The target is a BON domain-containing protein.

Target sequence: MSNFDFQLAYTIKPHTARDDADAAQARVHLRENLGLDTVEHIETTLLGTVELKGSTLAERKLEAEKLIHEYIHNALKQLRVLSTVKFYGSLMVNGLGPAIRFDILPK

Starting binder sequence: MSESDRKNEEAWELYMRDKNRVKREAAESGEELTTKEIRKLAGGKSAPLFKEAHEAFGREVEELEAQ

The predicted pose of the binder on its target:
């Protein structure tokens, strides 16, 4: 069993000019409802741990990206904002090298 | 490596160094700390660096969208 500290920095933007409320709702949800800690006074940076089963650095890095991407994707899906917000993330996992960039954009 | 990635890496390295120091000092003194308490004690020096990294990331996203 291996738990790795991670930090996720992110920016959420509305898809259109009419989607500001959905973007604001998404930011609140990620900050308050996912059970992750925040960096003091930084609303869009989350701290947590993730359990990784991979045996190599490369395997763990891909696993972390997949798990965190799915976690955020499912959170946005639960709010029904996948079509109305743009998510840009930068994931840093302790011991796994440089930040991993990913996004979740409307289809 | 982007400006935000460099700043975020610097902030993260400082945070993890301080987190490890706090954990070691607690173990040496026999003090039991929760994960949240450790993060709070470790975060003071790194918080402004995370803020700088976040601001740089926001600028990079703005530039990306302006393409």

All structures and changes in binding described here are computed, not measured.

The first design combines the binder edits K36D and E60Q and ranks far worse than the starting sequence, which remains the incumbent. In the incumbent, K36 lies against target D37 and E60 forms a salt bridge with target R101. The variant cannot be placed reliably. An acid beside D37 and a lost charge pair at R101 are both plausible causes.

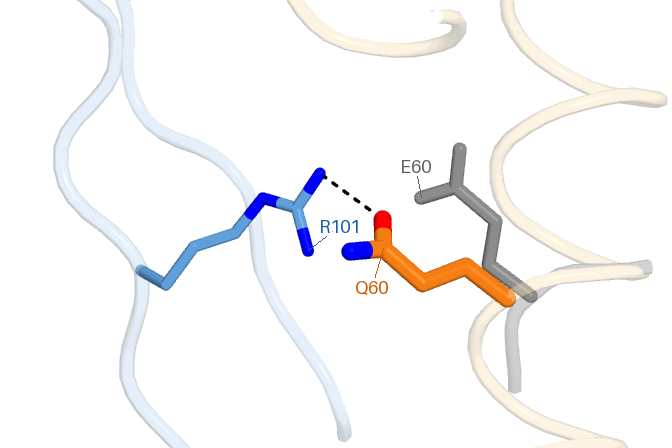
Binder edit E60Q beside target R101, with the old side chain in gray, the new one in orange and the target in blue. In every panel, a dashed line is a polar contact in that particular model; some don't hold up in repeat predictions, and the text doesn't count them.

M16A with F57N also gives a much poorer predicted binder, again without a dependable model of the complex. M16 had touched target D5, while F57 covered target Y10, T11, Y88, G89, S90 and R101. Both edits remove nonpolar surface, which probably costs packing, although their shares cannot be separated.

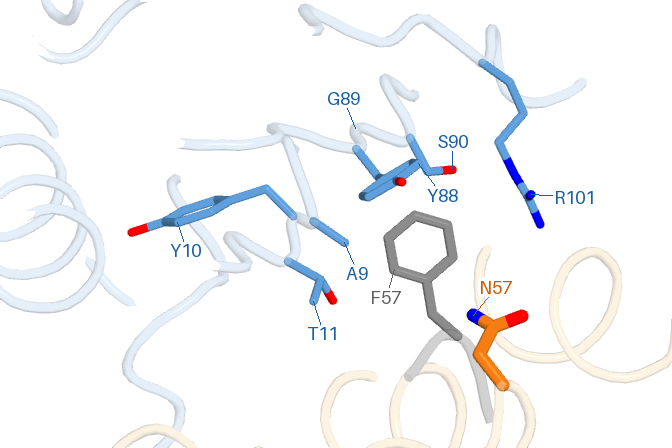
F57N, overlaid on the earlier design's pose, among target Y10, T11, Y88, S90 and R101.

R39N with F57M leaves computed binding about level, and the incumbent stays. R39 had paired with target D37 and reached L47 and G48, whereas asparagine only hydrogen-bonds to D37. Methionine occupies much of the phenylalanine's site, against target A9, Y10, Y88 and G89. This suggests that neither the salt bridge nor the aromatic ring is indispensable.

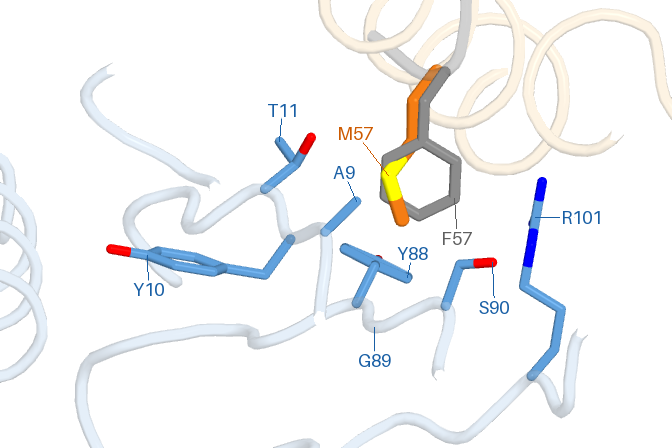
F57M among target A9, Y10, Y88, G89 and R101.

W12F ranks better and is carried forward. The phenyl ring keeps the tryptophan's contacts with target D5, F6, Q7, M92 and N94 and adds V93. The smaller ring may settle more closely against these strands.

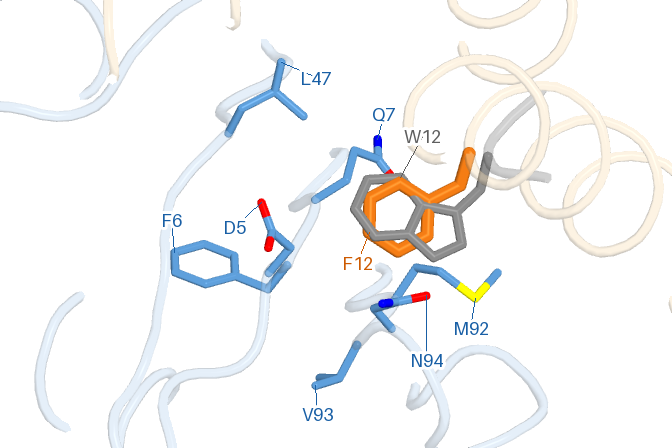
W12F against target D5, F6, Q7, M92, V93 and N94.

On this new incumbent, M16S sends computed binding sharply down. Methionine rests on target D5 and N94, while serine makes no lasting contact. Although a few contacts appear elsewhere, this single edit suggests that the reach of a long nonpolar side chain matters here.

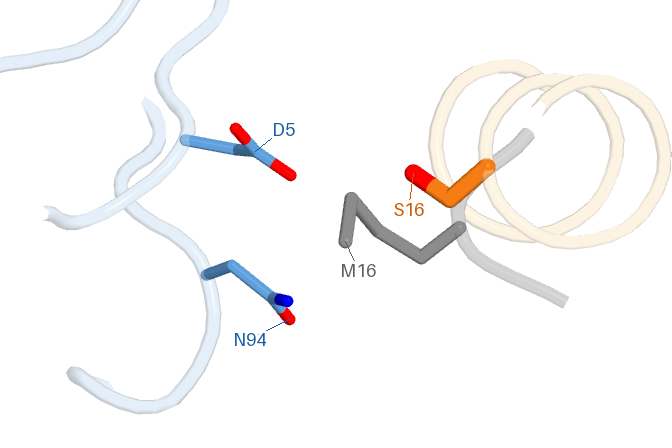
M16S near target D5 and N94.

N8D is computed to be strongly unfavorable. The asparagine had hydrogen-bonded to target Q7, and the variant has no trustworthy placement. Aspartate is nearly the same shape, so the likely cause is its charge or the loss of the amide's hydrogen-bond donor.

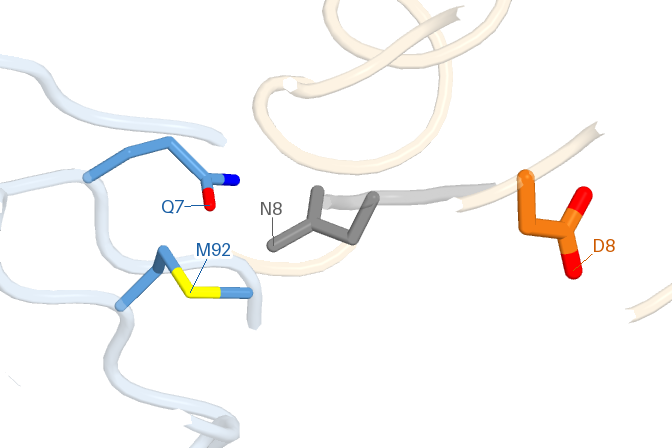
N8D, superimposed on the earlier design's pose, with target Q7 and M92.

The design carrying M16Y and F57W ranks far worse, and its binding geometry is uncertain. Larger rings may not fit where M16 meets target D5 and N94, or where F57 meets target Y10, Y88, G89, S90 and R101. Either edit could be responsible.

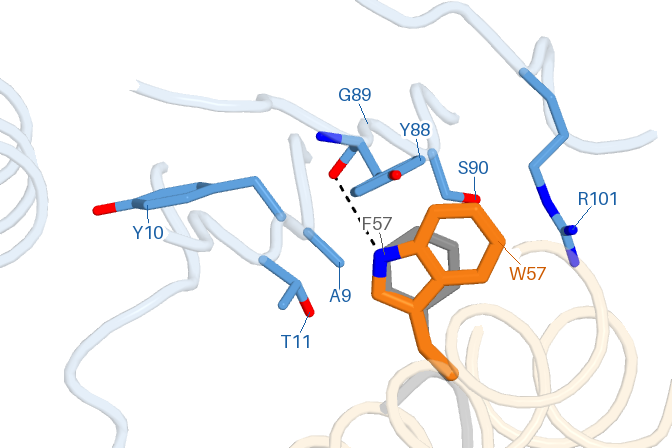
F57W with target Y10, Y88, G89, S90 and R101.

L64K makes little difference to predicted binding and is not retained. Leucine's contact with target Y88 gives way to a salt bridge with target D103, while binder E65 loses its pairing with target K13. The gain and losses may roughly cancel.

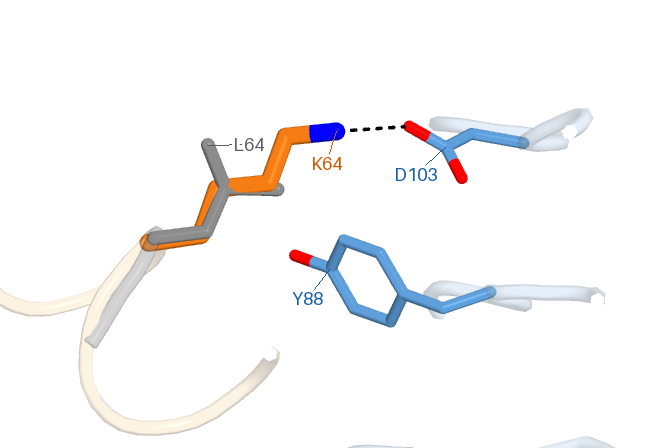
L64K with target Y88 and D103.

E9K with M16F yields a much poorer predicted binder. Position 9 only grazes target M92 before and after, and phenylalanine touches target D5 and N94 as methionine did. The contacts do not explain the drop, which could stem from the reversed charge or the more rigid side chain.

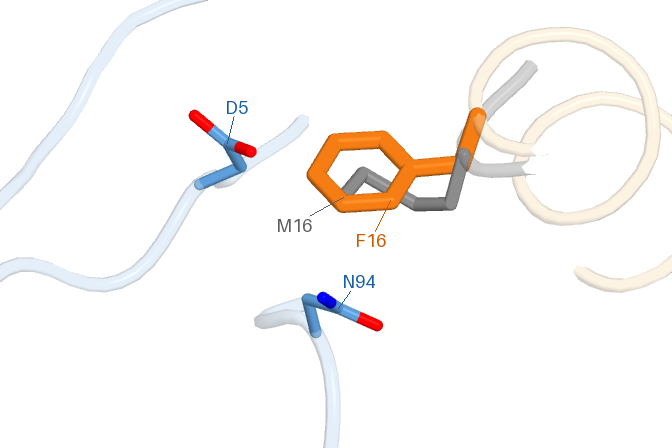
M16F beside target D5 and N94.

With N8Q and E62D, computed binding goes up, and both edits enter the incumbent. Glutamine, one methylene longer than asparagine, keeps the hydrogen bond to target Q7, adds hydrogen bonding to S90, including its backbone, and lies against Q7, S90 and M92. On the binder's second helix, D62 forms a salt bridge with target K13, which E62 only brushed. Either change could account for the gain.

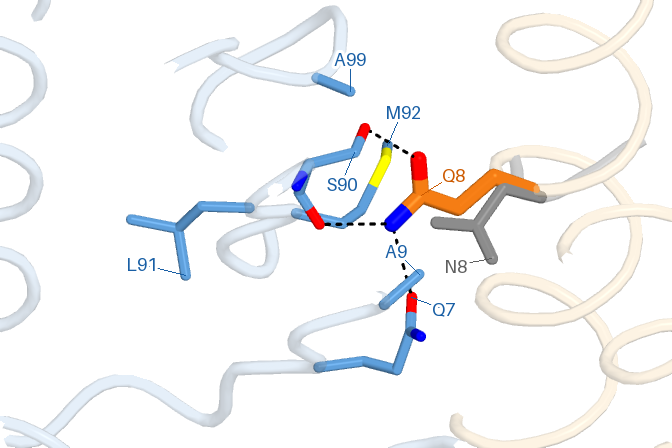
N8Q among target Q7, A9, S90 and M92.

R39V with F50W ranks about the same, so neither is adopted. Position 39 trades contact with target L47 for D37. Where F50 leaned on target Q7, tryptophan hydrogen-bonds to it and spreads over V39, I42, T45 and L47. Binder Q8 meanwhile rearranges its bonding to target Q7 and loses packing against S90, perhaps offsetting the broader contact.

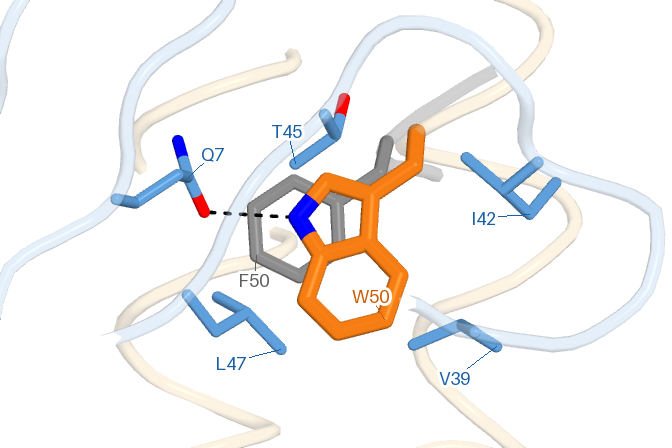
F50W with target Q7, V39, I42, T45 and L47.

Combining the reversion Q8N with F57D is computed to be highly unfavorable. Asparagine keeps only the hydrogen bond to target Q7. Aspartate gains a hydrogen bond to target T11 and a salt bridge with R101, but gives up the ring's packing. These polar contacts may not repay the cost of stripping water from a carboxylate, though the reversion may contribute too.

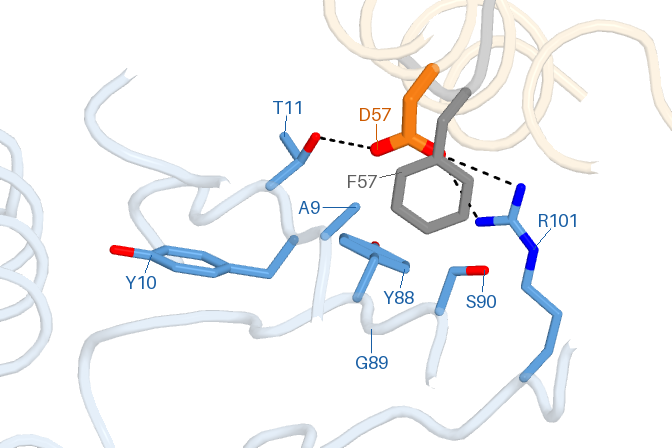
F57D among target Y10, T11, Y88 and R101.

F12H with F57M ranks worse. Histidine hydrogen-bonds to target Q7 and N94 but loses the phenyl ring's contacts with D5, F6 and V93. Methionine again covers most of the F57 site, and binder Q8 loses part of its hold on target S90. Since F57M was tolerated alongside R39N, histidine is the likelier cause, though it is not isolated.

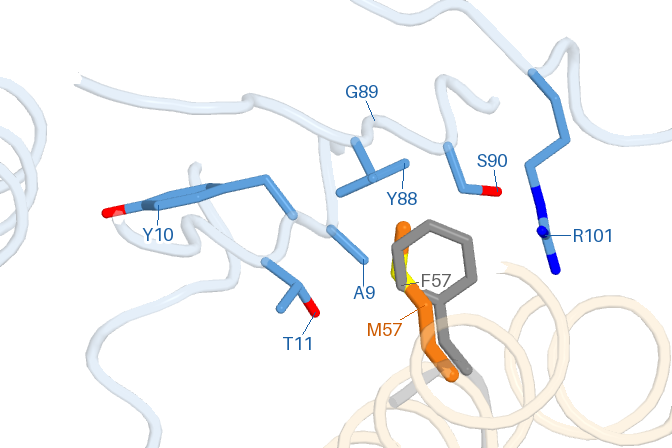
F57M beside target A9, Y10, Y88, G89 and S90.

Restoring tryptophan through F12W lowers computed binding. The contact with target V93 disappears, as does that between binder M16 and target N94. The predicted preference for phenylalanine over tryptophan thus holds in two sequence backgrounds.

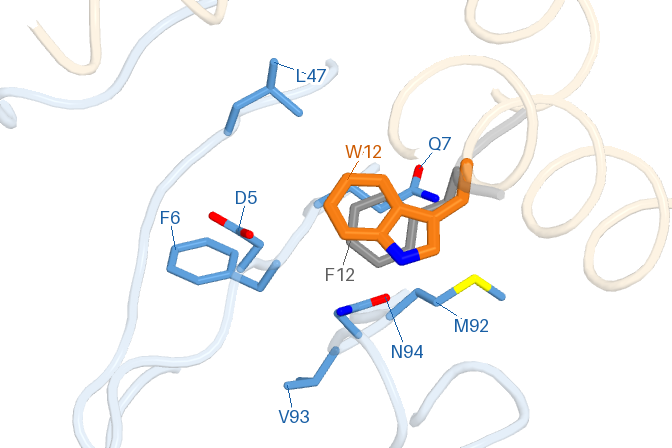
F12W against target D5, F6, Q7, M92, V93 and N94.

The binder edits D5A and E9Q produce a better predicted binder, which becomes the incumbent. Binder D5 had formed a salt bridge with target R101. Alanine scarcely reaches that arginine, but binder S4 now hydrogen-bonds to it. Position 9 stays against target M92, where a neutral amide may suit the nonpolar neighbor better than a carboxylate. The gain can be assigned only to the pair.

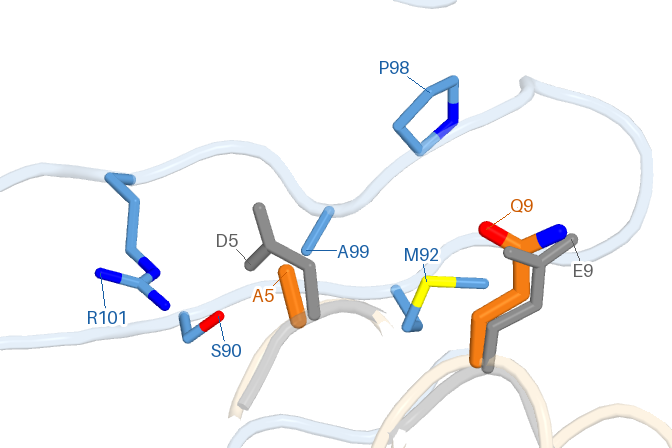
D5A and E9Q near target S90, M92, P98, A99 and R101.

Q9R with E65K ranks far worse. Arginine preserves the contact with target M92. E65, however, had lain against target K13 and Y88, hydrogen-bonded to Y88 and paired with K86. Lysine forfeits these contacts and puts a positive charge near K86. Repulsion is a reasonable explanation, although R9 may also contribute.

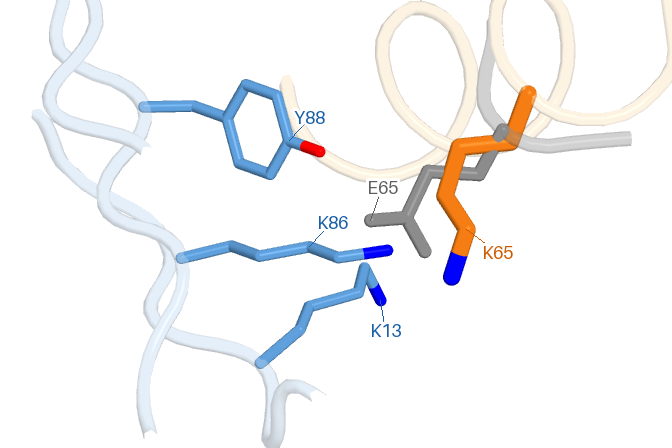
E65K with target K13, K86 and Y88.

F12V with E65M is computed to be unfavorable. Of the phenyl ring's partners, valine reaches only target Q7 and M92. Methionine still touches target K13 and Y88 but lacks glutamate's salt bridge and hydrogen bond. Both losses could matter.

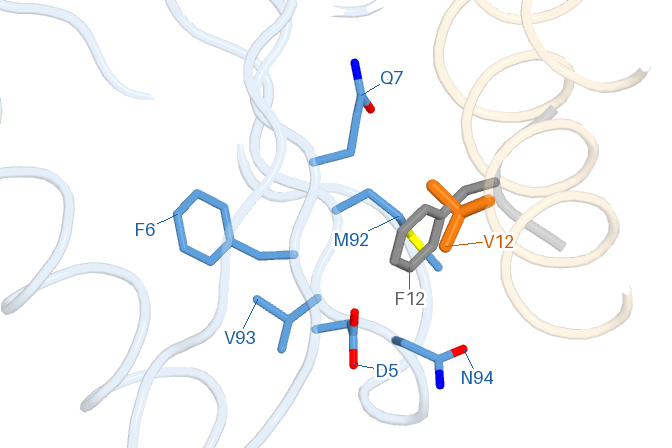
F12V among target D5, F6, Q7, M92, V93 and N94.

K51L leaves the ranking essentially unchanged and is not kept. Leucine sits against target I42, which lysine only skimmed, but this added nonpolar contact brings no evident predicted benefit.

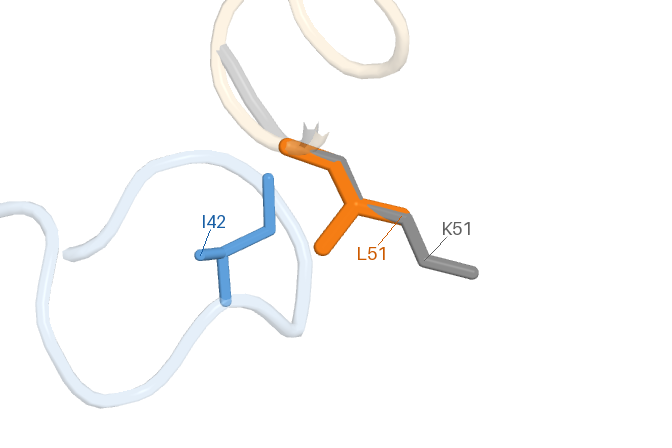
K51L beside target I42.

G43T with L64Y raises computed binding, and both edits are kept. Threonine reaches target V39 from a position where glycine had no stable contact, and tyrosine rests on target Y88, which leucine hardly met in the incumbent. Added packing at either site may help, as may replacing a flexible glycine within a helix.

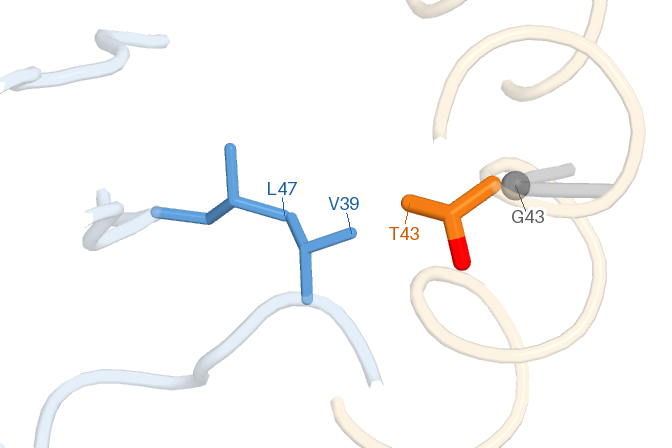
G43T near target V39 and L47.

This last design is the best overall. It carries D5A, N8Q, E9Q, W12F, G43T, E62D and L64Y, ranks far better than the starting binder and has a confidently predicted interface.

Final binder sequence: MSESARKQQEAFELYMRDKNRVKREAAESGEELTTKEIRKLATGKSAPLFKEAHEAFGREVDEYEAQ

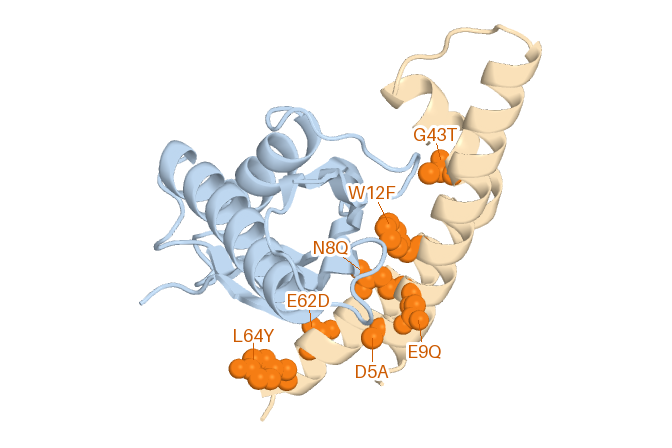
The final complex, with the target in pale blue, the binder in pale orange and side chains that differ from the start as orange spheres.

Against this target, the predictions favor two helices that cover the strands with closely fitted side chains. On the binder's first helix, the clearest preferences are phenylalanine at 12, spanning target D5 to Q7 and M92 to N94, and methionine at 16, against target D5 and N94. Position 8 favors a neutral amide, with glutamine reaching both target Q7 and S90. Alanine at 5 and glutamine at 9 are favored as a pair.

On the second helix, the predictions favor a hydrophobic side chain at 57 against target Y10 and Y88, either phenylalanine or, apparently, methionine. The best design has acids at 60, 62 and 65 facing target R101, K13 and K86, and benefits jointly from threonine at 43 and tyrosine at 64. Binder positions 39, 50 and 51 appear more tolerant.

Single edits argue against aspartate at binder position 8, tryptophan at 12 and serine at 16. With less certainty, paired edits argue against histidine or valine at 12, alanine or aromatic rings at 16, small polar residues or tryptophan at 57, positive charge at 9 or 65, and an acid at 36 combined with loss of the acid at 60.